Researcher: The target is a bacterial YCII-related domain-containing protein, and the binder is an antibody Fv.

Target: MEYYILKYKPISTYLEERGKYRNEHLKLAEIAAEDGSLVLGGAMEDPADEALLVFRAESKEAVKSFAENDPYVQNGLIEKWEVRKWNVVIGSCFDG

Starting design: VH: EVTLKESGPALVKPTQTLTLTCTFSGFSLSKDRGKFGWIRQPPGKALEWLANINWNDSKRYNPSLKNRLTISKDTSKNQVVLTMTNMDPVDTATYYCARSANQAPSVWGQGTMVTVSS VL: DIQMTQSPSSLSASVGDRVTITCLASEDVLNFLAWYQQKPGKAPKLLIYAAHVLKSGVPSRFSGSGSGTDYTLTISSLQPEDFATYYCQQGGLYSSTFGGGTKVEIK

Where do they meet?

Modeller: At a largely helical, acidic site, where target Glu24, Glu34, Asp35 and Glu58 accompany a hydrophobic patch at Leu28 and Ile31. Every structure here is predicted, and every outcome is inferred from those predictions, with nothing measured.

Binder residues carry HC or LC, for heavy or light chain, and unprefixed residues are the target's. Numbering is sequential along each chain. Each trial modifies the template, meaning the best design so far.

Researcher: How does LC p.Val53Leu, in CDR-L2, alter the interaction?

Modeller: The predicted interaction is diminished. LC Val53 rests against target Glu61, while the leucine variant has no reliable pose. The longer side chain may fit poorly.

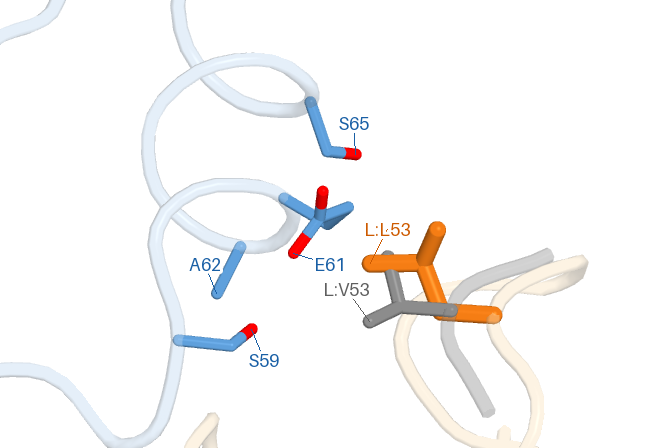
LC p.Val53Leu near target Glu61 and Ala62, with the old side chain gray, the new one orange and target residues blue. In every panel, a dashed line is a polar contact in that particular model; only those that persist from model to model count as bonds in the text.

Researcher: What does LC p.Leu30Arg, in CDR-L1, do to affinity?

Modeller: It raises predicted affinity greatly, and this becomes the template. Leucine only grazes target Glu24 and Asn69. Arginine packs against Glu24, forms a salt bridge with it and makes backbone hydrogen bonds with Asn69. Its reach and positive charge seem to suit this spot.

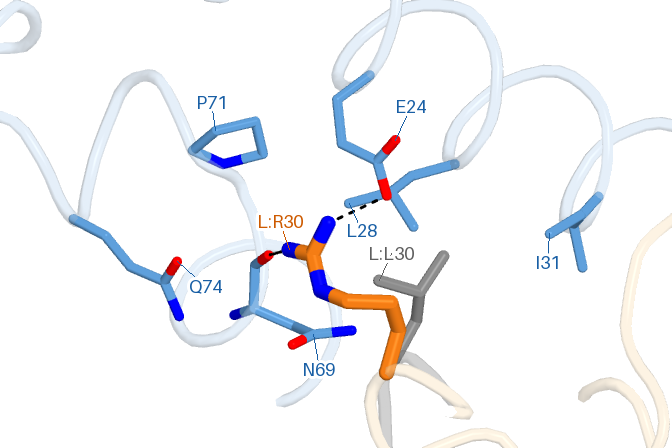
LC p.Leu30Arg near target Glu24 and Asn69.

Researcher: Does HC p.Gln103Val, in CDR-H3, with LC p.Lys55Asp, in CDR-L2, help or hurt?

Modeller: It hurts predicted binding badly, leaving no dependable pose. Valine cannot make glutamine's side-chain hydrogen bonds to target Asp35 and Ser37, and aspartate could repel Glu58, the lysine's salt-bridge partner. Either may be responsible.

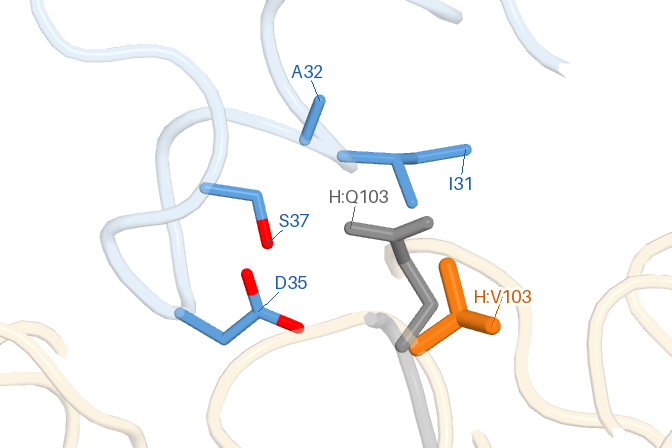
HC p.Gln103Val, overlaid on the template's pose, near target Asp35 and Ser37.

Researcher: Would you keep or drop LC p.Tyr49Asp, in the framework, with LC p.Leu93Asn, in CDR-L3?

Modeller: Drop it; predicted binding suffers greatly. The tyrosine hydrogen-bonds to target Glu58 and touches Ala62, while the leucine lies against Lys27, Glu30 and Ile31. The variant's placement is uncertain, but these polar replacements probably sacrifice that packing.

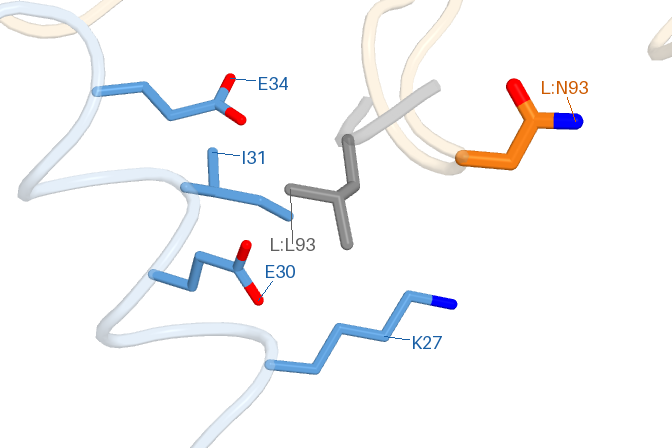
LC p.Leu93Asn, overlaid on the template's pose, near target Glu30 and Ile31.

Researcher: How does LC p.Arg30Tyr alter the interaction?

Modeller: The modelled interaction is greatly diminished. Tyrosine touches target Glu24 and Lys27, but a hydrogen bond replaces the Glu24 salt bridge, suggesting that the charge matters.

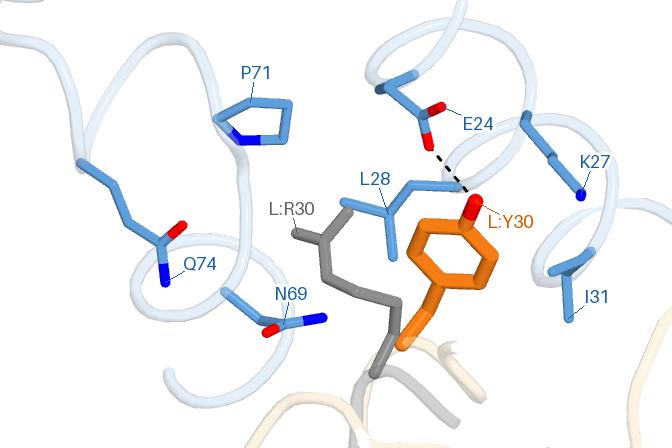
LC p.Arg30Tyr near target Glu24 and Lys27.

Researcher: What do LC p.Phe32Leu, in CDR-L1, and LC p.Val53Lys do to affinity?

Modeller: They lower predicted affinity sharply, and no trustworthy pose emerges. The phenylalanine covers target Leu28 and Ile31, which leucine may do less well. Any attraction between the lysine and target Glu61 fails to rescue the pair.

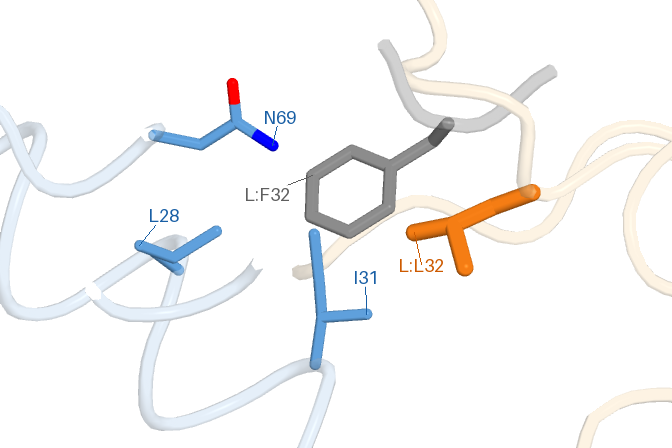
LC p.Phe32Leu near target Leu28 and Ile31.

Researcher: Does HC p.Gln103Tyr help or hurt?

Modeller: It hurts in the prediction. Tyrosine retains packing against target Ile31 and Ala32 and a hydrogen bond to Ser37, but loses the side-chain bond to Asp35. HC Lys35 also loses its salt bridge to target Glu34, perhaps because the ring shifts the interface.

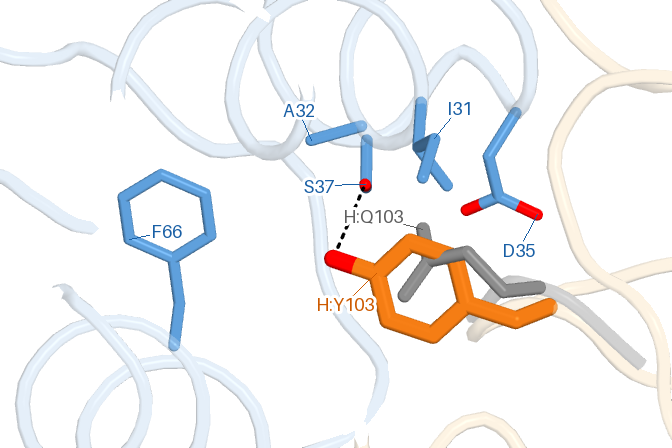
HC p.Gln103Tyr near target Ile31, Asp35 and Ser37.

Researcher: Would you keep or drop HC p.Asn102Phe, in CDR-H3, with LC p.Arg30Tyr?

Modeller: Keep it; predicted binding improves, and both enter the template. Phenylalanine preserves asparagine's backbone hydrogen bonds to target Asp35 and Ser37, adding packing against Ser37 and the nonpolar Phe55, Ala57 and Ala62. HC Asp32 gains a salt bridge to target Arg56, and HC Asn54 hydrogen-bonds to Glu34.

LC Tyr30 touches target Lys27 and Ile31 but forfeits the Glu24 salt bridge. Since that replacement alone fares much worse, the gain points to HC Phe102.

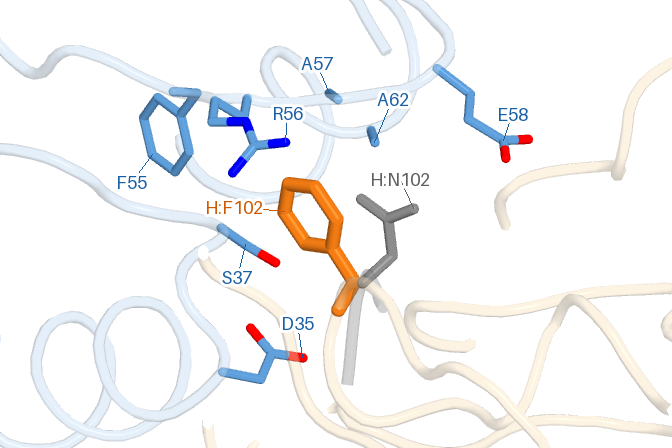
HC p.Asn102Phe near target Phe55, Ala57 and Ala62.

Researcher: How do HC p.Phe102Leu and HC p.Gln103Arg alter the interaction?

Modeller: The predicted interaction is greatly diminished, with no reliable pose. Leucine may cover the target's Phe55 patch less fully, and arginine may not fit where glutamine bonds to Ile31 and Glu34. Their effects cannot be separated.

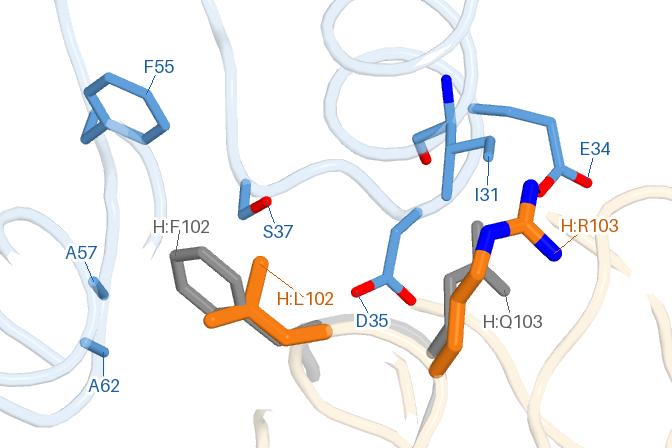
HC p.Phe102Leu and HC p.Gln103Arg near target Ile31, Asp35 and Phe55.

Researcher: What do HC p.Lys35Leu, in CDR-H1, and HC p.Ala101Glu, in CDR-H3, do to affinity?

Modeller: They lower computed affinity. Leucine still touches target Glu34 and Asp35 but cannot form lysine's salt bridge. Where alanine makes little contact, glutamate reaches target Met1 and approaches the negative Glu58. Both plausibly worsen the charge match.

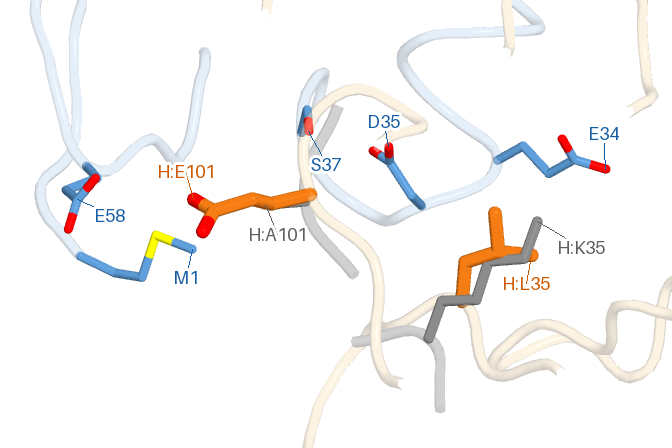
HC p.Lys35Leu and HC p.Ala101Glu near target Met1, Glu34 and Glu58.

Researcher: Does HC p.Trp55Phe, in CDR-H2, with HC p.Phe102Val help or hurt?

Modeller: It hurts predicted binding severely, and the pose is unresolved. The tryptophan only brushes target Glu34 and Gly36, so lost packing from HC Phe102 is the likelier cause, though it is not isolated.

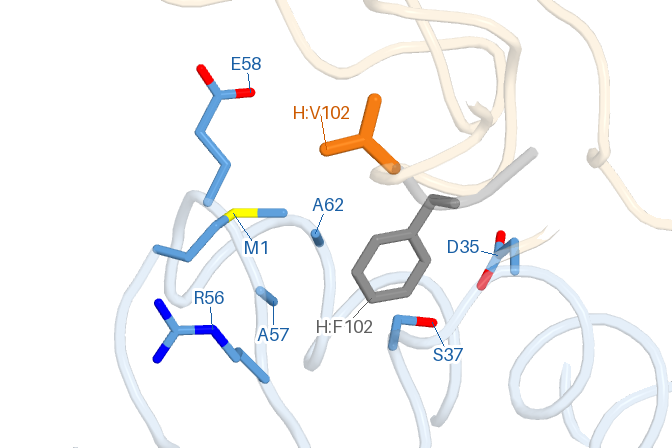
HC p.Phe102Val near target Ser37, Ala57 and Ala62.

Researcher: Would you keep or drop HC p.Trp55Ser with LC p.Asn31Asp, the latter in CDR-L1?

Modeller: Either way; predicted binding hardly shifts, so the template stays. Serine gains a hydrogen bond to target Glu34's backbone as HC Asn54 loses one. Aspartate still touches target Asn69, without asparagine's hydrogen bond. Gains and losses may cancel.

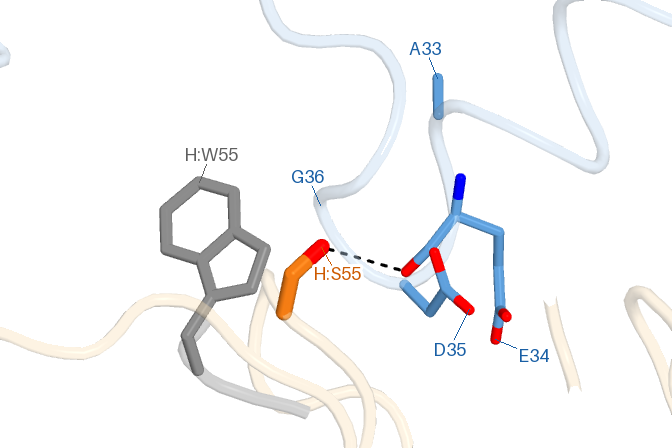
HC p.Trp55Ser near target Glu34 and Asp35.

Researcher: How do HC p.Arg33Ala, in CDR-H1, and LC p.Val53Thr alter the interaction?

Modeller: The modelled interaction is diminished. Arginine and alanine both merely skim the target, while threonine keeps valine's packing against Glu61 and Ala62 and adds a hydrogen bond to Ser65. These contacts don't explain the decline.

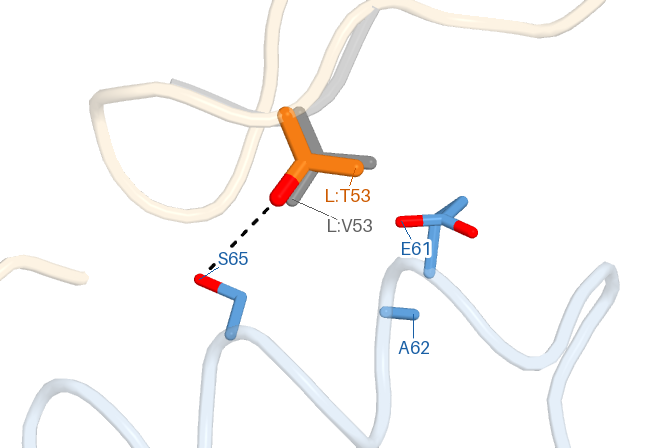
LC p.Val53Thr near target Glu61, Ala62 and Ser65.

Researcher: What does HC p.Gln103Phe do to affinity?

Modeller: It lowers predicted affinity greatly. Glutamine's hydrogen bonds to target Ile31, Glu34 and Asp35 disappear, and the ring lies against Ala62, Ser65 and Phe66 instead. The binder appears to shift, and HC Asp32 loses its salt bridge.

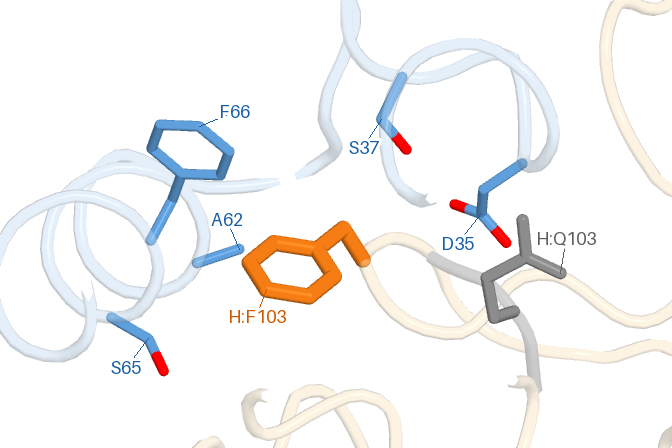
HC p.Gln103Phe, with the template overlaid on the new pose, near target Ala62, Ser65 and Phe66.

Researcher: Does HC p.Arg33Lys with HC p.Asn54Asp, the latter in CDR-H2, help or hurt?

Modeller: It hurts expected binding. Lysine, like arginine, makes scant contact. Aspartate trades asparagine's hydrogen bonds to target Glu34 for a negative charge beside it, making repulsion a plausible cause.

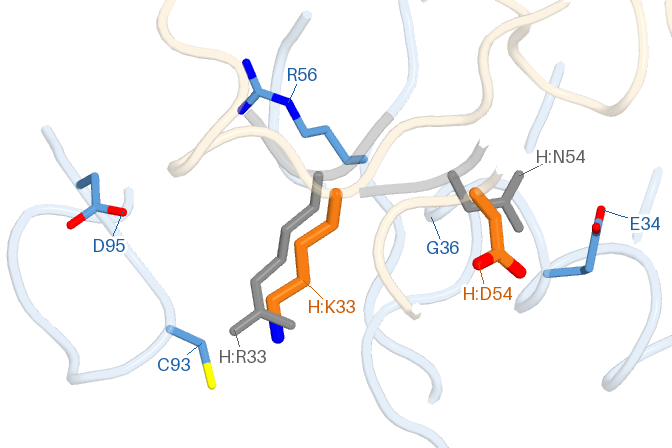
HC p.Arg33Lys and HC p.Asn54Asp near target Glu34 and Gly36.

Researcher: Would you keep or drop HC p.Gln103Ala with LC p.Val53Thr?

Modeller: Drop it; predicted binding suffers greatly. Alanine keeps the backbone bond to target Asp35 but loses glutamine's packing and side-chain bonds. Threonine packs much as valine does, so alanine is the stronger suspect, though both may contribute.

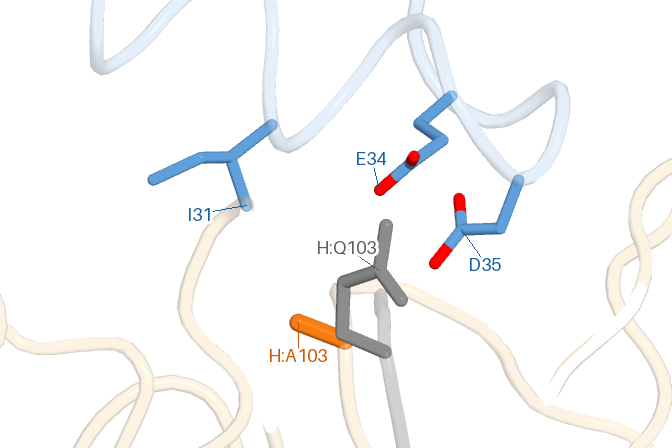
HC p.Gln103Ala near target Ile31, Glu34 and Asp35.

Researcher: How do HC p.Ser58Arg, in CDR-H2, and LC p.Tyr30Arg alter the interaction?

Modeller: The predicted interaction is enhanced, and both join the template. LC Arg30 restores the salt bridge to target Glu24 and lies along Lys27 and Leu28. HC Arg58 just grazes Glu34, where serine has no steady contact. Earlier trials suggest LC Arg30 contributes more, but this pair doesn't separate them.

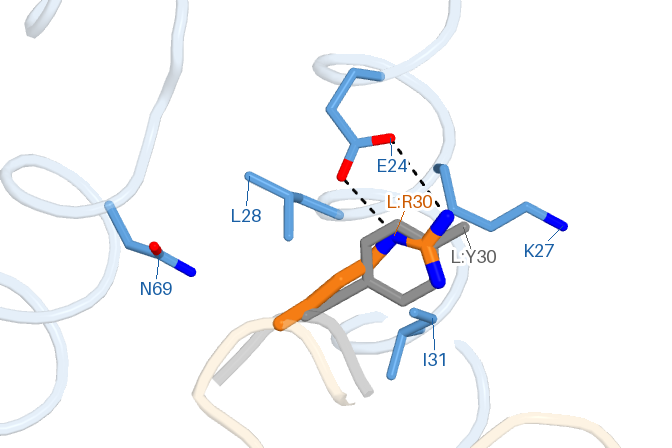
LC p.Tyr30Arg near target Glu24, Lys27 and Leu28.

Researcher: What do HC p.Arg99His, in CDR-H3, and LC p.Arg30Leu do to affinity?

Modeller: They lower predicted affinity sharply. Histidine removes a positive charge near target Arg56 but makes no steady contact. Leucine still touches Leu28 but gives up the Glu24 salt bridge, and HC Lys35 loses its bridge to Glu34. Those losses probably outweigh any relief from repulsion.

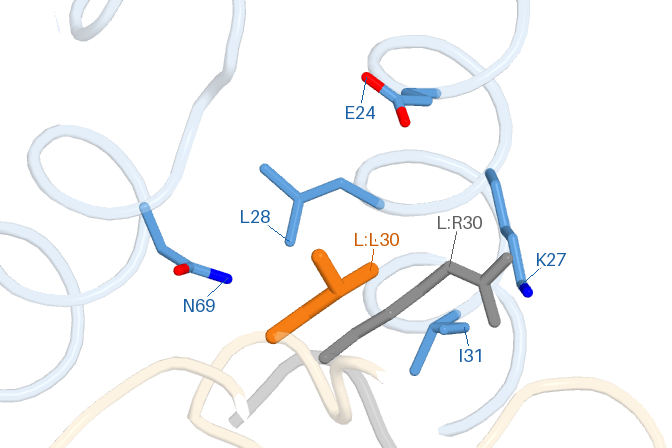
LC p.Arg30Leu near target Glu24 and Leu28.

Researcher: Which design is best overall?

Modeller: The one carrying HC p.Ser58Arg, HC p.Asn102Phe and LC p.Leu30Arg. Its interface is confidently modelled, and its predicted binding is far better than the starting design's.

Final design: VH: EVTLKESGPALVKPTQTLTLTCTFSGFSLSKDRGKFGWIRQPPGKALEWLANINWNDRKRYNPSLKNRLTISKDTSKNQVVLTMTNMDPVDTATYYCARSAFQAPSVWGQGTMVTVSS VL: DIQMTQSPSSLSASVGDRVTITCLASEDVRNFLAWYQQKPGKAPKLLIYAAHVLKSGVPSRFSGSGSGTDYTLTISSLQPEDFATYYCQQGGLYSSTFGGGTKVEIK

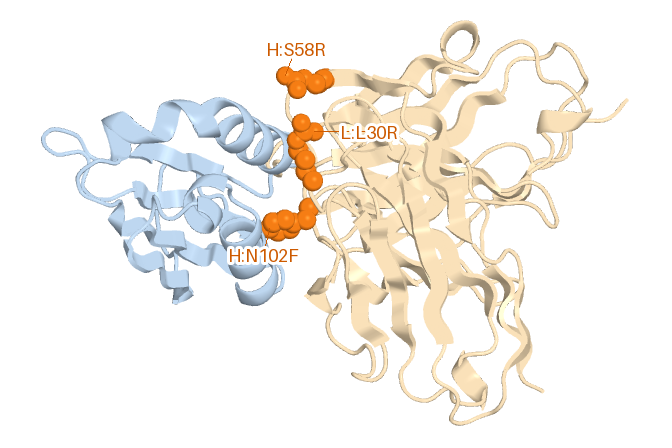
The final complex, with the target pale blue, the binder pale orange and side chains that differ from the start as orange spheres.

Researcher: What does this target want from a binder?

Modeller: The predictions most clearly favor three residues. LC Arg30 brings a long, positive side chain to target Glu24. HC Phe102 lays an aromatic ring against target Phe55, Ala57 and Ala62. HC Gln103 supplies a hydrogen-bonding amide around target Ile31, Glu34 and Asp35.

With less certainty, because the evidence comes from paired replacements, they favor keeping the salt bridges from HC Lys35 and LC Lys55 and the packing from LC Phe32, LC Tyr49 and LC Leu93. They disfavor new negative charges beside target Glu34 or Glu58, aromatic rings in place of HC Gln103, and longer side chains in place of LC Val53.